# Redesigning a nanobody against a four helix bundle protein

The target, a four helix bundle protein: MAARHNFRKLTIWKEGIELAKETYSTTKIFPTSETYSLTSQMQMCAVSIPSNIAEGTAKRTGKHFLQYLDNSLGSAFEWETQLIIAFEIGYVSKETFKHLERKVQSIQGMITRFIENIEKNIS

The starting nanobody, numbered sequentially rather than by an antibody scheme: QVQLQESGGGLVQPGGSLRLSCAASGSSISRNFVGWYRQAPGKQREPVAISTPRGRTLYAEPVKGRFTISRDNAQNKVYLQMNSLKPEDTAVYYCWLFNRSSVEASWGQGTQVTVSS

Co-folded model of the target and the binder:
């Protein structure tokens, strides 16, 4: 059996955790009318990024690992969509938006490269 | 100078269908977020459906299962198929494009959708 990844050492997992922490900070200032809407959606989506990575490391096959990595990548794009919405409706400053946008795009790129590496090892 | 032109709005009875179309010029939609917002009288403009650059779609809860966004990157068009329309869907619908690089949104002029008997 191939050695499993220690998810706590994966850069994609660490960066996902940091994004989730920044999401809680950022959404704290959203209007209370969003508590069960955009705020909760962004927080849940942000948490799913590192959660799917960690769960994927527990899977017995590379194909199952890839499914979880793809889910994580999808969550990163959904989170980016929610960030754009928050910016468009005025909850997030342009400065904060640019900061978080750089982070999520970096995470998306790193997950994509990680997926490609795993795909090369499956045959 | 992105320009977005909507079409396909109109008056329809509850339970009916409409298909909105948005033609984009001045920029390609292929690497941008595109979608539809709507604004009912006296309310804020709200997102309805968004298509991501990787082809994923997100929908506002009131429209899930009834509306379908799609894009045609070759023709530079965005569509919104609206089924099982309800009176609360009455609004001006705006095509929207968000450029990730310039951090700029572009909006169409809007097309009226009215759902009433």

All structures, and every judgment of whether a change helped or hurt binding, were computed rather than measured.

## F33M+F98L+R100Q

With F33M+F98L+R100Q, predicted binding came out far weaker than for the starting design. In the binder's CDR1, F33 had rested against target E80, T81 and I84. In CDR3, F98 had covered target I84, F87, E88 and F97, while R100 formed salt bridges with target E80 and E101. The variant could not be placed reliably on the target. Losing both rings and a positive charge may have been too much, but no single substitution could be blamed.

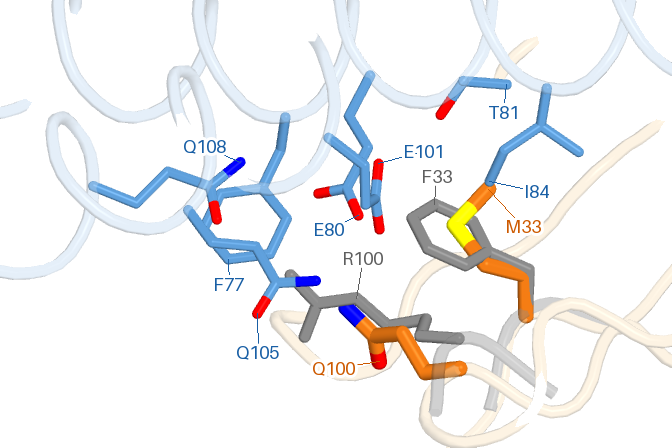
R100Q and F33M laid onto the earlier design's pose near target E80, T81, I84 and E101, with old side chains gray, new ones orange and target residues blue. Dashes in these pictures mark polar contacts in a single prediction; the description keeps to bonds found in a majority of the models.

## L58Y+F98R

With L58Y+F98R, the binder was predicted to hold the target far less firmly than the starting design. Its L58, in CDR2, had leaned on target E78 and T81. No dependable bound arrangement emerged, though arginine at binder position 98 plausibly suited the greasy patch around target I84, F87 and F97 poorly.

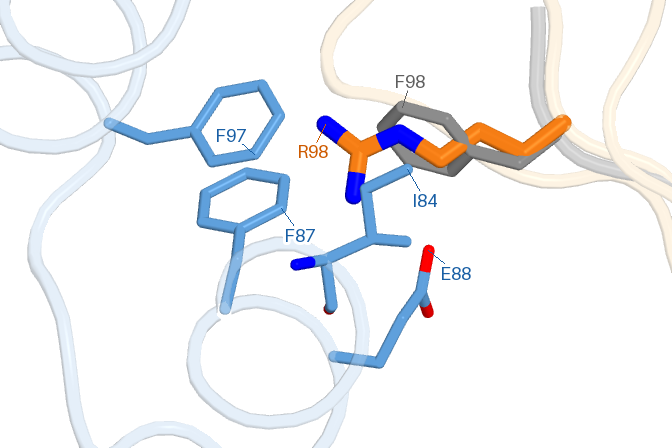
F98R laid onto the earlier design's pose, beside target I84, F87, E88 and F97.

## T52L+R100Q

The T52L+R100Q variant, set against the starting design, was a far weaker predicted binder. T52, in the binder's CDR2, had only grazed target F77 and T81. The new contacts were uncertain, but neutral glutamine cannot reproduce arginine's salt bridges to target E80 and E101, which may have contributed.

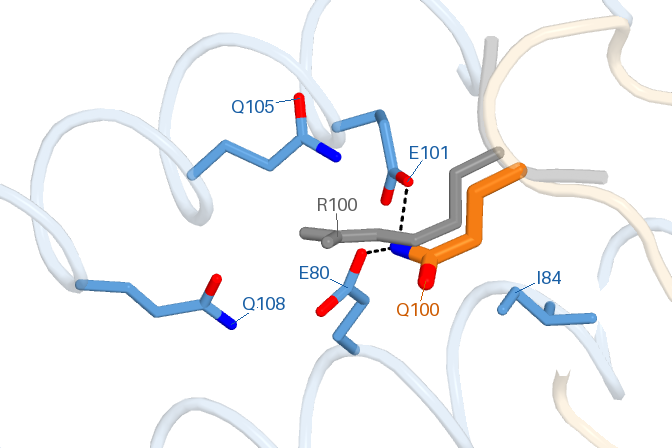
R100Q among target E80, I84, E101, Q105 and Q108.

## F33V+R56N

With F33V+R56N, computed binding came out far below that of the starting design. Both binder side chains became shorter: one had reached target E80, T81 and I84, and the other, in CDR2, had lain over target G74. Without a trustworthy model of the complex, the cause of the drop remained open.

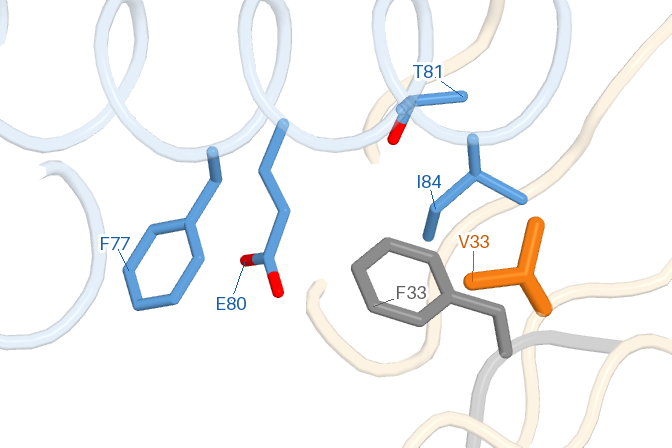
F33V facing target F77, E80, T81 and I84.

## L58S+F98L

With L58S+F98L, the binder was expected to grip the target much less firmly than the starting design. Its placement was unresolved. Serine offers little of the surface that binder L58 had laid against target E78 and T81, and leucine lacks the broad ring of binder F98, so thinner packing was a possible cause.

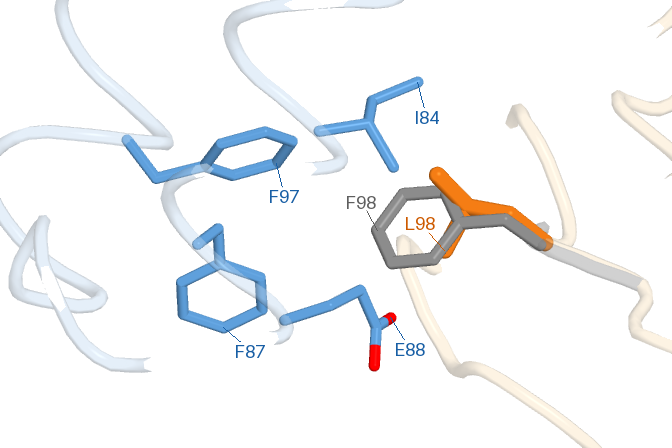
F98L overlaid on the earlier design's pose, with target I84, F87, E88 and F97.

## F33R+V103D+A105V

The F33R+V103D+A105V variant was predicted to be a much weaker binder than the starting design. In the binder's CDR3, V103 had nestled against target K94, F97 and K98, while A105 skimmed target E88. No convincing complex was found. Two hydrophobic contact residues had become charged, and burying charge is costly unless a partner is well placed.

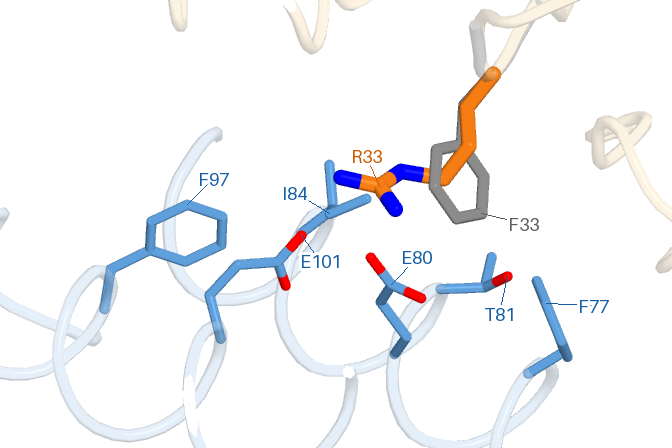
F33R laid onto the earlier design's pose, near target F77, E80, T81 and I84.

## I50E+L58F+R100K

With I50E+L58F+R100K, modelled binding came out far weaker than for the starting design, still the best design so far. Binder I50, in CDR2, had sat against target T81 and I85, a seemingly poor home for a carboxylate. Lysine kept the charge at binder position 100 but lacked arginine's forked hydrogen-bonding tip. The bound geometry was too uncertain to confirm either explanation.

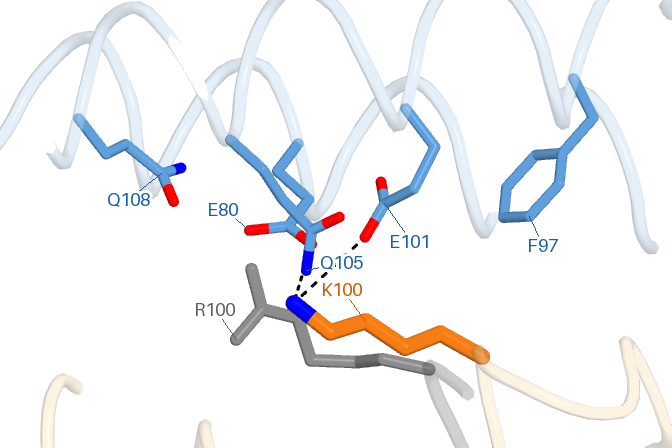
R100K beside target E80, F97, E101, Q105 and Q108.

## P53I+R56Y

With P53I+R56Y, the binder was predicted to hold the target far more firmly than the starting design. In CDR2, P53 had made no lasting contact, whereas I53 reached target F77. Binder Y56 kept the arginine's contact with target G74, also met F77 and hydrogen-bonded to D70. Elsewhere, binder R100 settled against target E80.

Glycine leaves room on a helix surface, and a tyrosine ring may have filled that space well beside the target's phenylalanine. The two substitutions shared the credit, and both were carried forward.

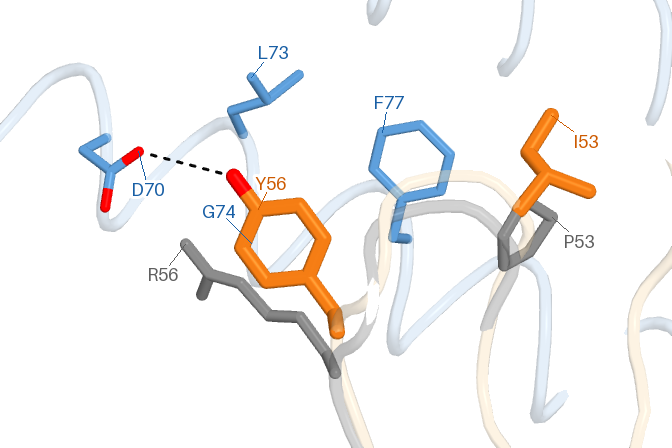
R56Y and P53I alongside target D70, L73, G74 and F77.

## T52S+F98M

The T52S+F98M variant, compared with the new best design so far, was a far weaker binder in the predictions. In that design, binder T52 had pressed against target F77, and binder F98 against target I84, F87, E88 and F97. The variant had no well-defined placement. Removing a methyl group and trading a rigid ring for a flexible chain could have loosened both patches.

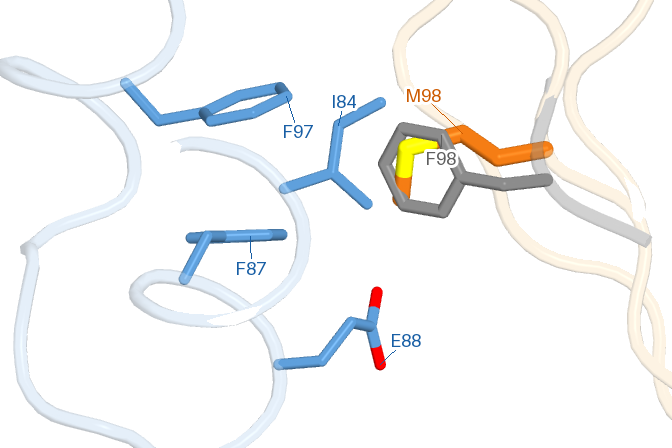
F98M facing target I84, F87, E88 and F97.

## Y56V+R100H+A105N

With Y56V+R100H+A105N, predicted binding came out much weaker than for the best design so far. New contacts could not be assigned, including any between binder N105 and target E88. Valine's side chain cannot make tyrosine's hydrogen bond to target D70, and histidine, shorter than arginine and mostly neutral, was unlikely to preserve the salt bridge to target E80.

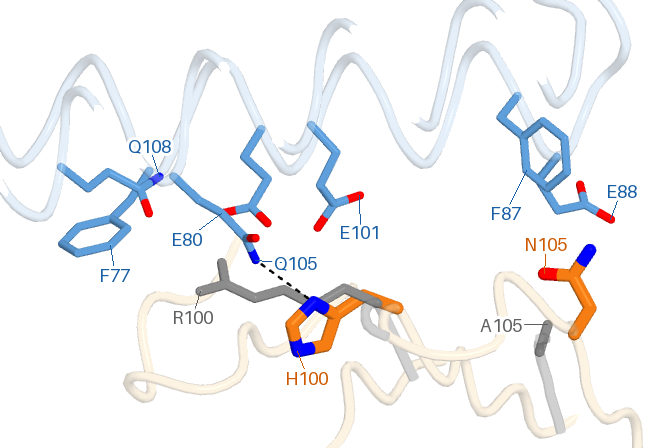
R100H and A105N with target E80, E88, E101 and Q105.

## F33L+A105Q

With F33L+A105Q, the modelled binder held the target far less firmly than the best design so far. Leucine replaced the ring facing target E80, T81 and I84, and glutamine added length beside target E88. No reliable structure resulted, so contacts could not explain the loss.

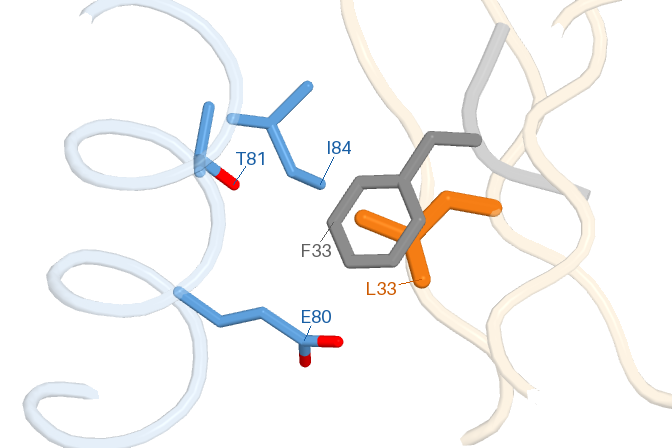
F33L next to target E80, T81 and I84.

## Y56F+L58M+F98Y

The Y56F+L58M+F98Y variant, set against the best design so far, was a weaker predicted binder. Binder F56 touched target E78, giving up the tyrosine's hydrogen bond to D70 and its contacts with G74 and F77. Binder M58 kept target T81 but exchanged E78 for Q82 and I85. Binder Y98 retained target I84 and F97 and hydrogen-bonded to E101, but left F87 and E88.

Binder T52 and V103 also lost touch with target F77 and F87, respectively. The new contacts apparently did not repay the packing lost on those target rings.

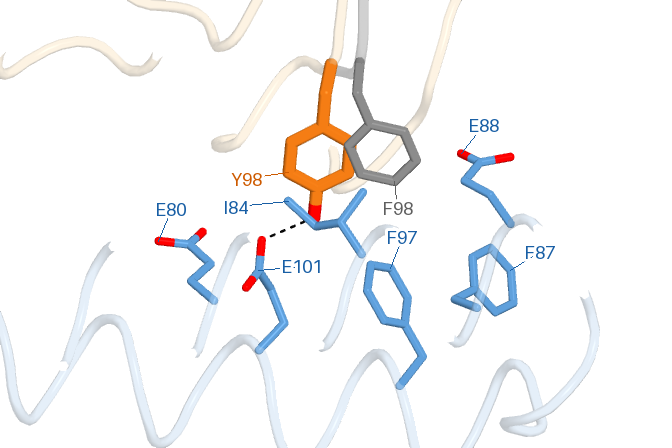
F98Y among target I84, F87, E88, F97 and E101.

## S28T+T52N+A105S

With S28T+T52N+A105S, computed binding came out stronger than for the best design so far. Binder position 28, in CDR1, made no persistent contact before or after, and N52 only brushed target F77, where threonine had sat snugly. Binder S105 turned alanine's faint contact with target E88 into a hydrogen bond, and the binder's framework W107 came to rest on the same glutamate.

Binder Y56 traded target G74 for E78, while binder I53 and F98 lost target F77 and E88, respectively. A small hydroxyl suits a nearby carboxylate, making S105 a plausible but unproven source of the gain. All three substitutions were carried forward.

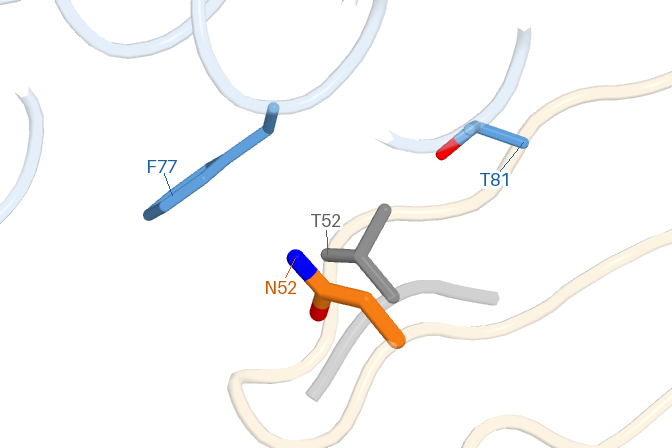
T52N beside target F77 and T81.

## Y56F+V103W+S105R

With Y56F+V103W+S105R, the binder was predicted to hold the target less firmly than the best design so far. Its position shifted, and binder F56 met target E78 and T81 instead of F77 and E78. Binder W103 lay along target K98, E101 and R102, abandoning valine's contacts with F87, K94 and F97. Binder R105 replaced the hydrogen bond to target E88 with a salt bridge.

Although binder N52 gained hydrogen bonds, binder W96 lost its own to target E88, F98 left target F87, and R100 lost its salt bridge to target E101. The bulkier CDR3 side chains may have displaced their neighbors.

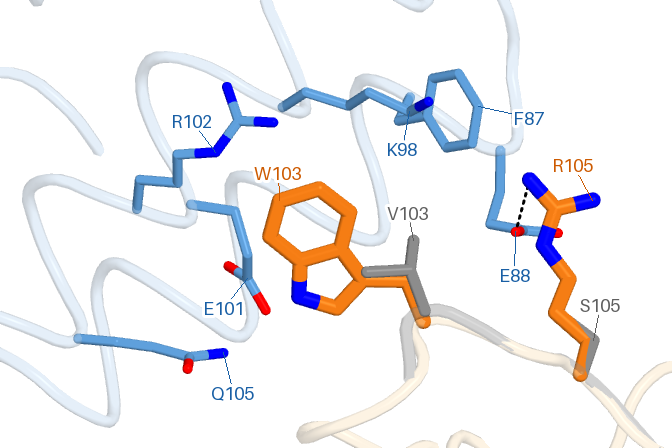
V103W and S105R near target E88, K98, E101 and R102, with the old binder laid onto the new pose.

## Y56T+F98K

The Y56T+F98K variant was computed to be a far weaker binder than the best design so far. Binder T56 made no stable contact where tyrosine had covered target F77 and E78. Binder K98 kept target I84 and F97, lost F87 and formed a salt bridge with E101.

Meanwhile, binder R100 lost its bridge to that same glutamate, though it gained hydrogen bonds to target Q105 and Q108, and binder W107 left target E88. The variant seemingly swapped one charge pair for another while sacrificing two rings.

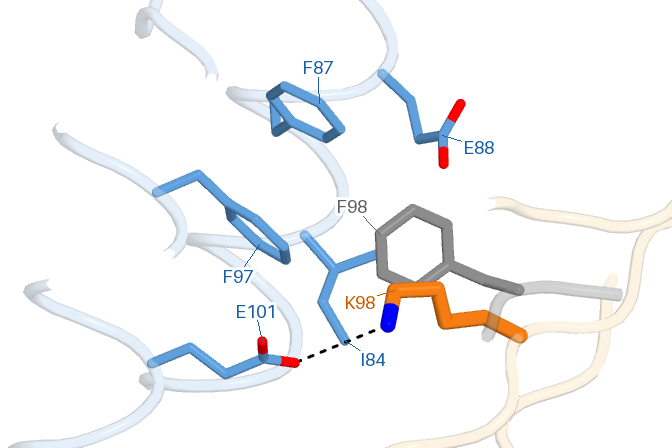
F98K with target I84, F87, E88, F97 and E101.

## F33V+L58F+V103E

With F33V+L58F+V103E, predicted binding came out stronger than for the best design so far. The binder shifted, and V33 only grazed target T81 and I84, where the ring had packed. Binder F58 met target I85 in place of leucine's contact with T81. Binder E103 left target F87 and K94 but kept F97 and formed a salt bridge with K98, despite lying close to the like-charged E101.

Binder N52 gained hydrogen bonds to target T81 and the backbone of F77, perhaps helping offset packing lost by binder I50, Y56 and F98. All three substitutions were kept. F33V and L58F had each appeared in a losing variant, a reminder that a combination's result need not apply to its parts.

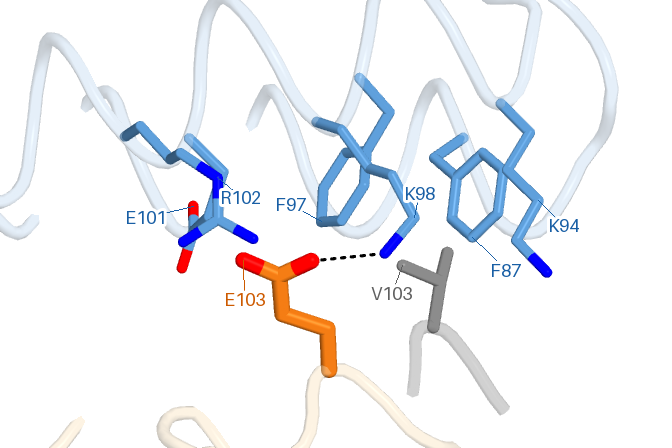
V103E among target F87, K94, F97, K98 and E101.

## The resulting design

The best design overall carried S28T+F33V+T52N+P53I+R56Y+L58F+V103E+A105S. It was predicted to bind far more strongly than the start, with a confidently modelled interface.

Its sequence: QVQLQESGGGLVQPGGSLRLSCAASGSTISRNVVGWYRQAPGKQREPVAISNIRGYTFYAEPVKGRFTISRDNAQNKVYLQMNSLKPEDTAVYYCWLFNRSSEESSWGQGTQVTVSS

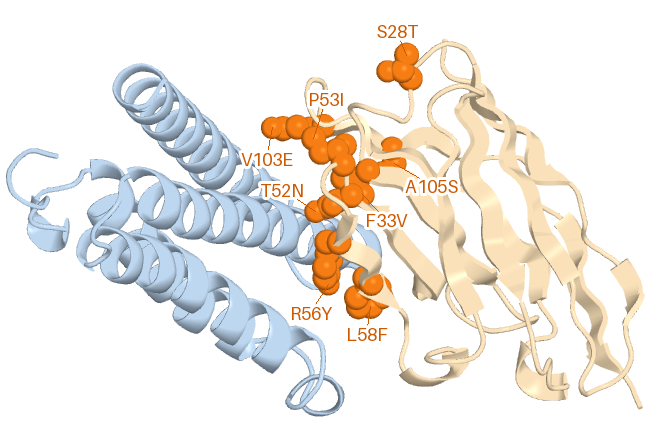
The whole final complex, with the target pale blue, the binder pale orange and side chains that differ from the start as orange spheres.

## What this target wants from a binder

In the binder's CDR3, the predictions favored phenylalanine at 98 against target I84 and F97, and arginine at 100 paired with target E80. Every variant replacing either fared worse, though always alongside other substitutions. The best design also had an acid at 103 for target K98 and a small hydrogen-bond donor at 105, which joined binder Y37, W96 and W107 around target E88.

In CDR2, the favored combination put a hydrophobic side chain at 53 on target F77 and an amide at 52 bonding to that helix. Tyrosine at 56 ended up against target E78 and T81, hydrogen-bonded to Q82. Binder R54 paired with target D70, while binder P47, I50 and F58 surrounded target I85 with nonpolar surface.

The predictions disfavored combinations that removed binder Y56, put a charge at 33, 50 or 98, or made 103 and 105 bulky together. They also argued against pursuing a new salt bridge at the cost of an existing one and the packing around it.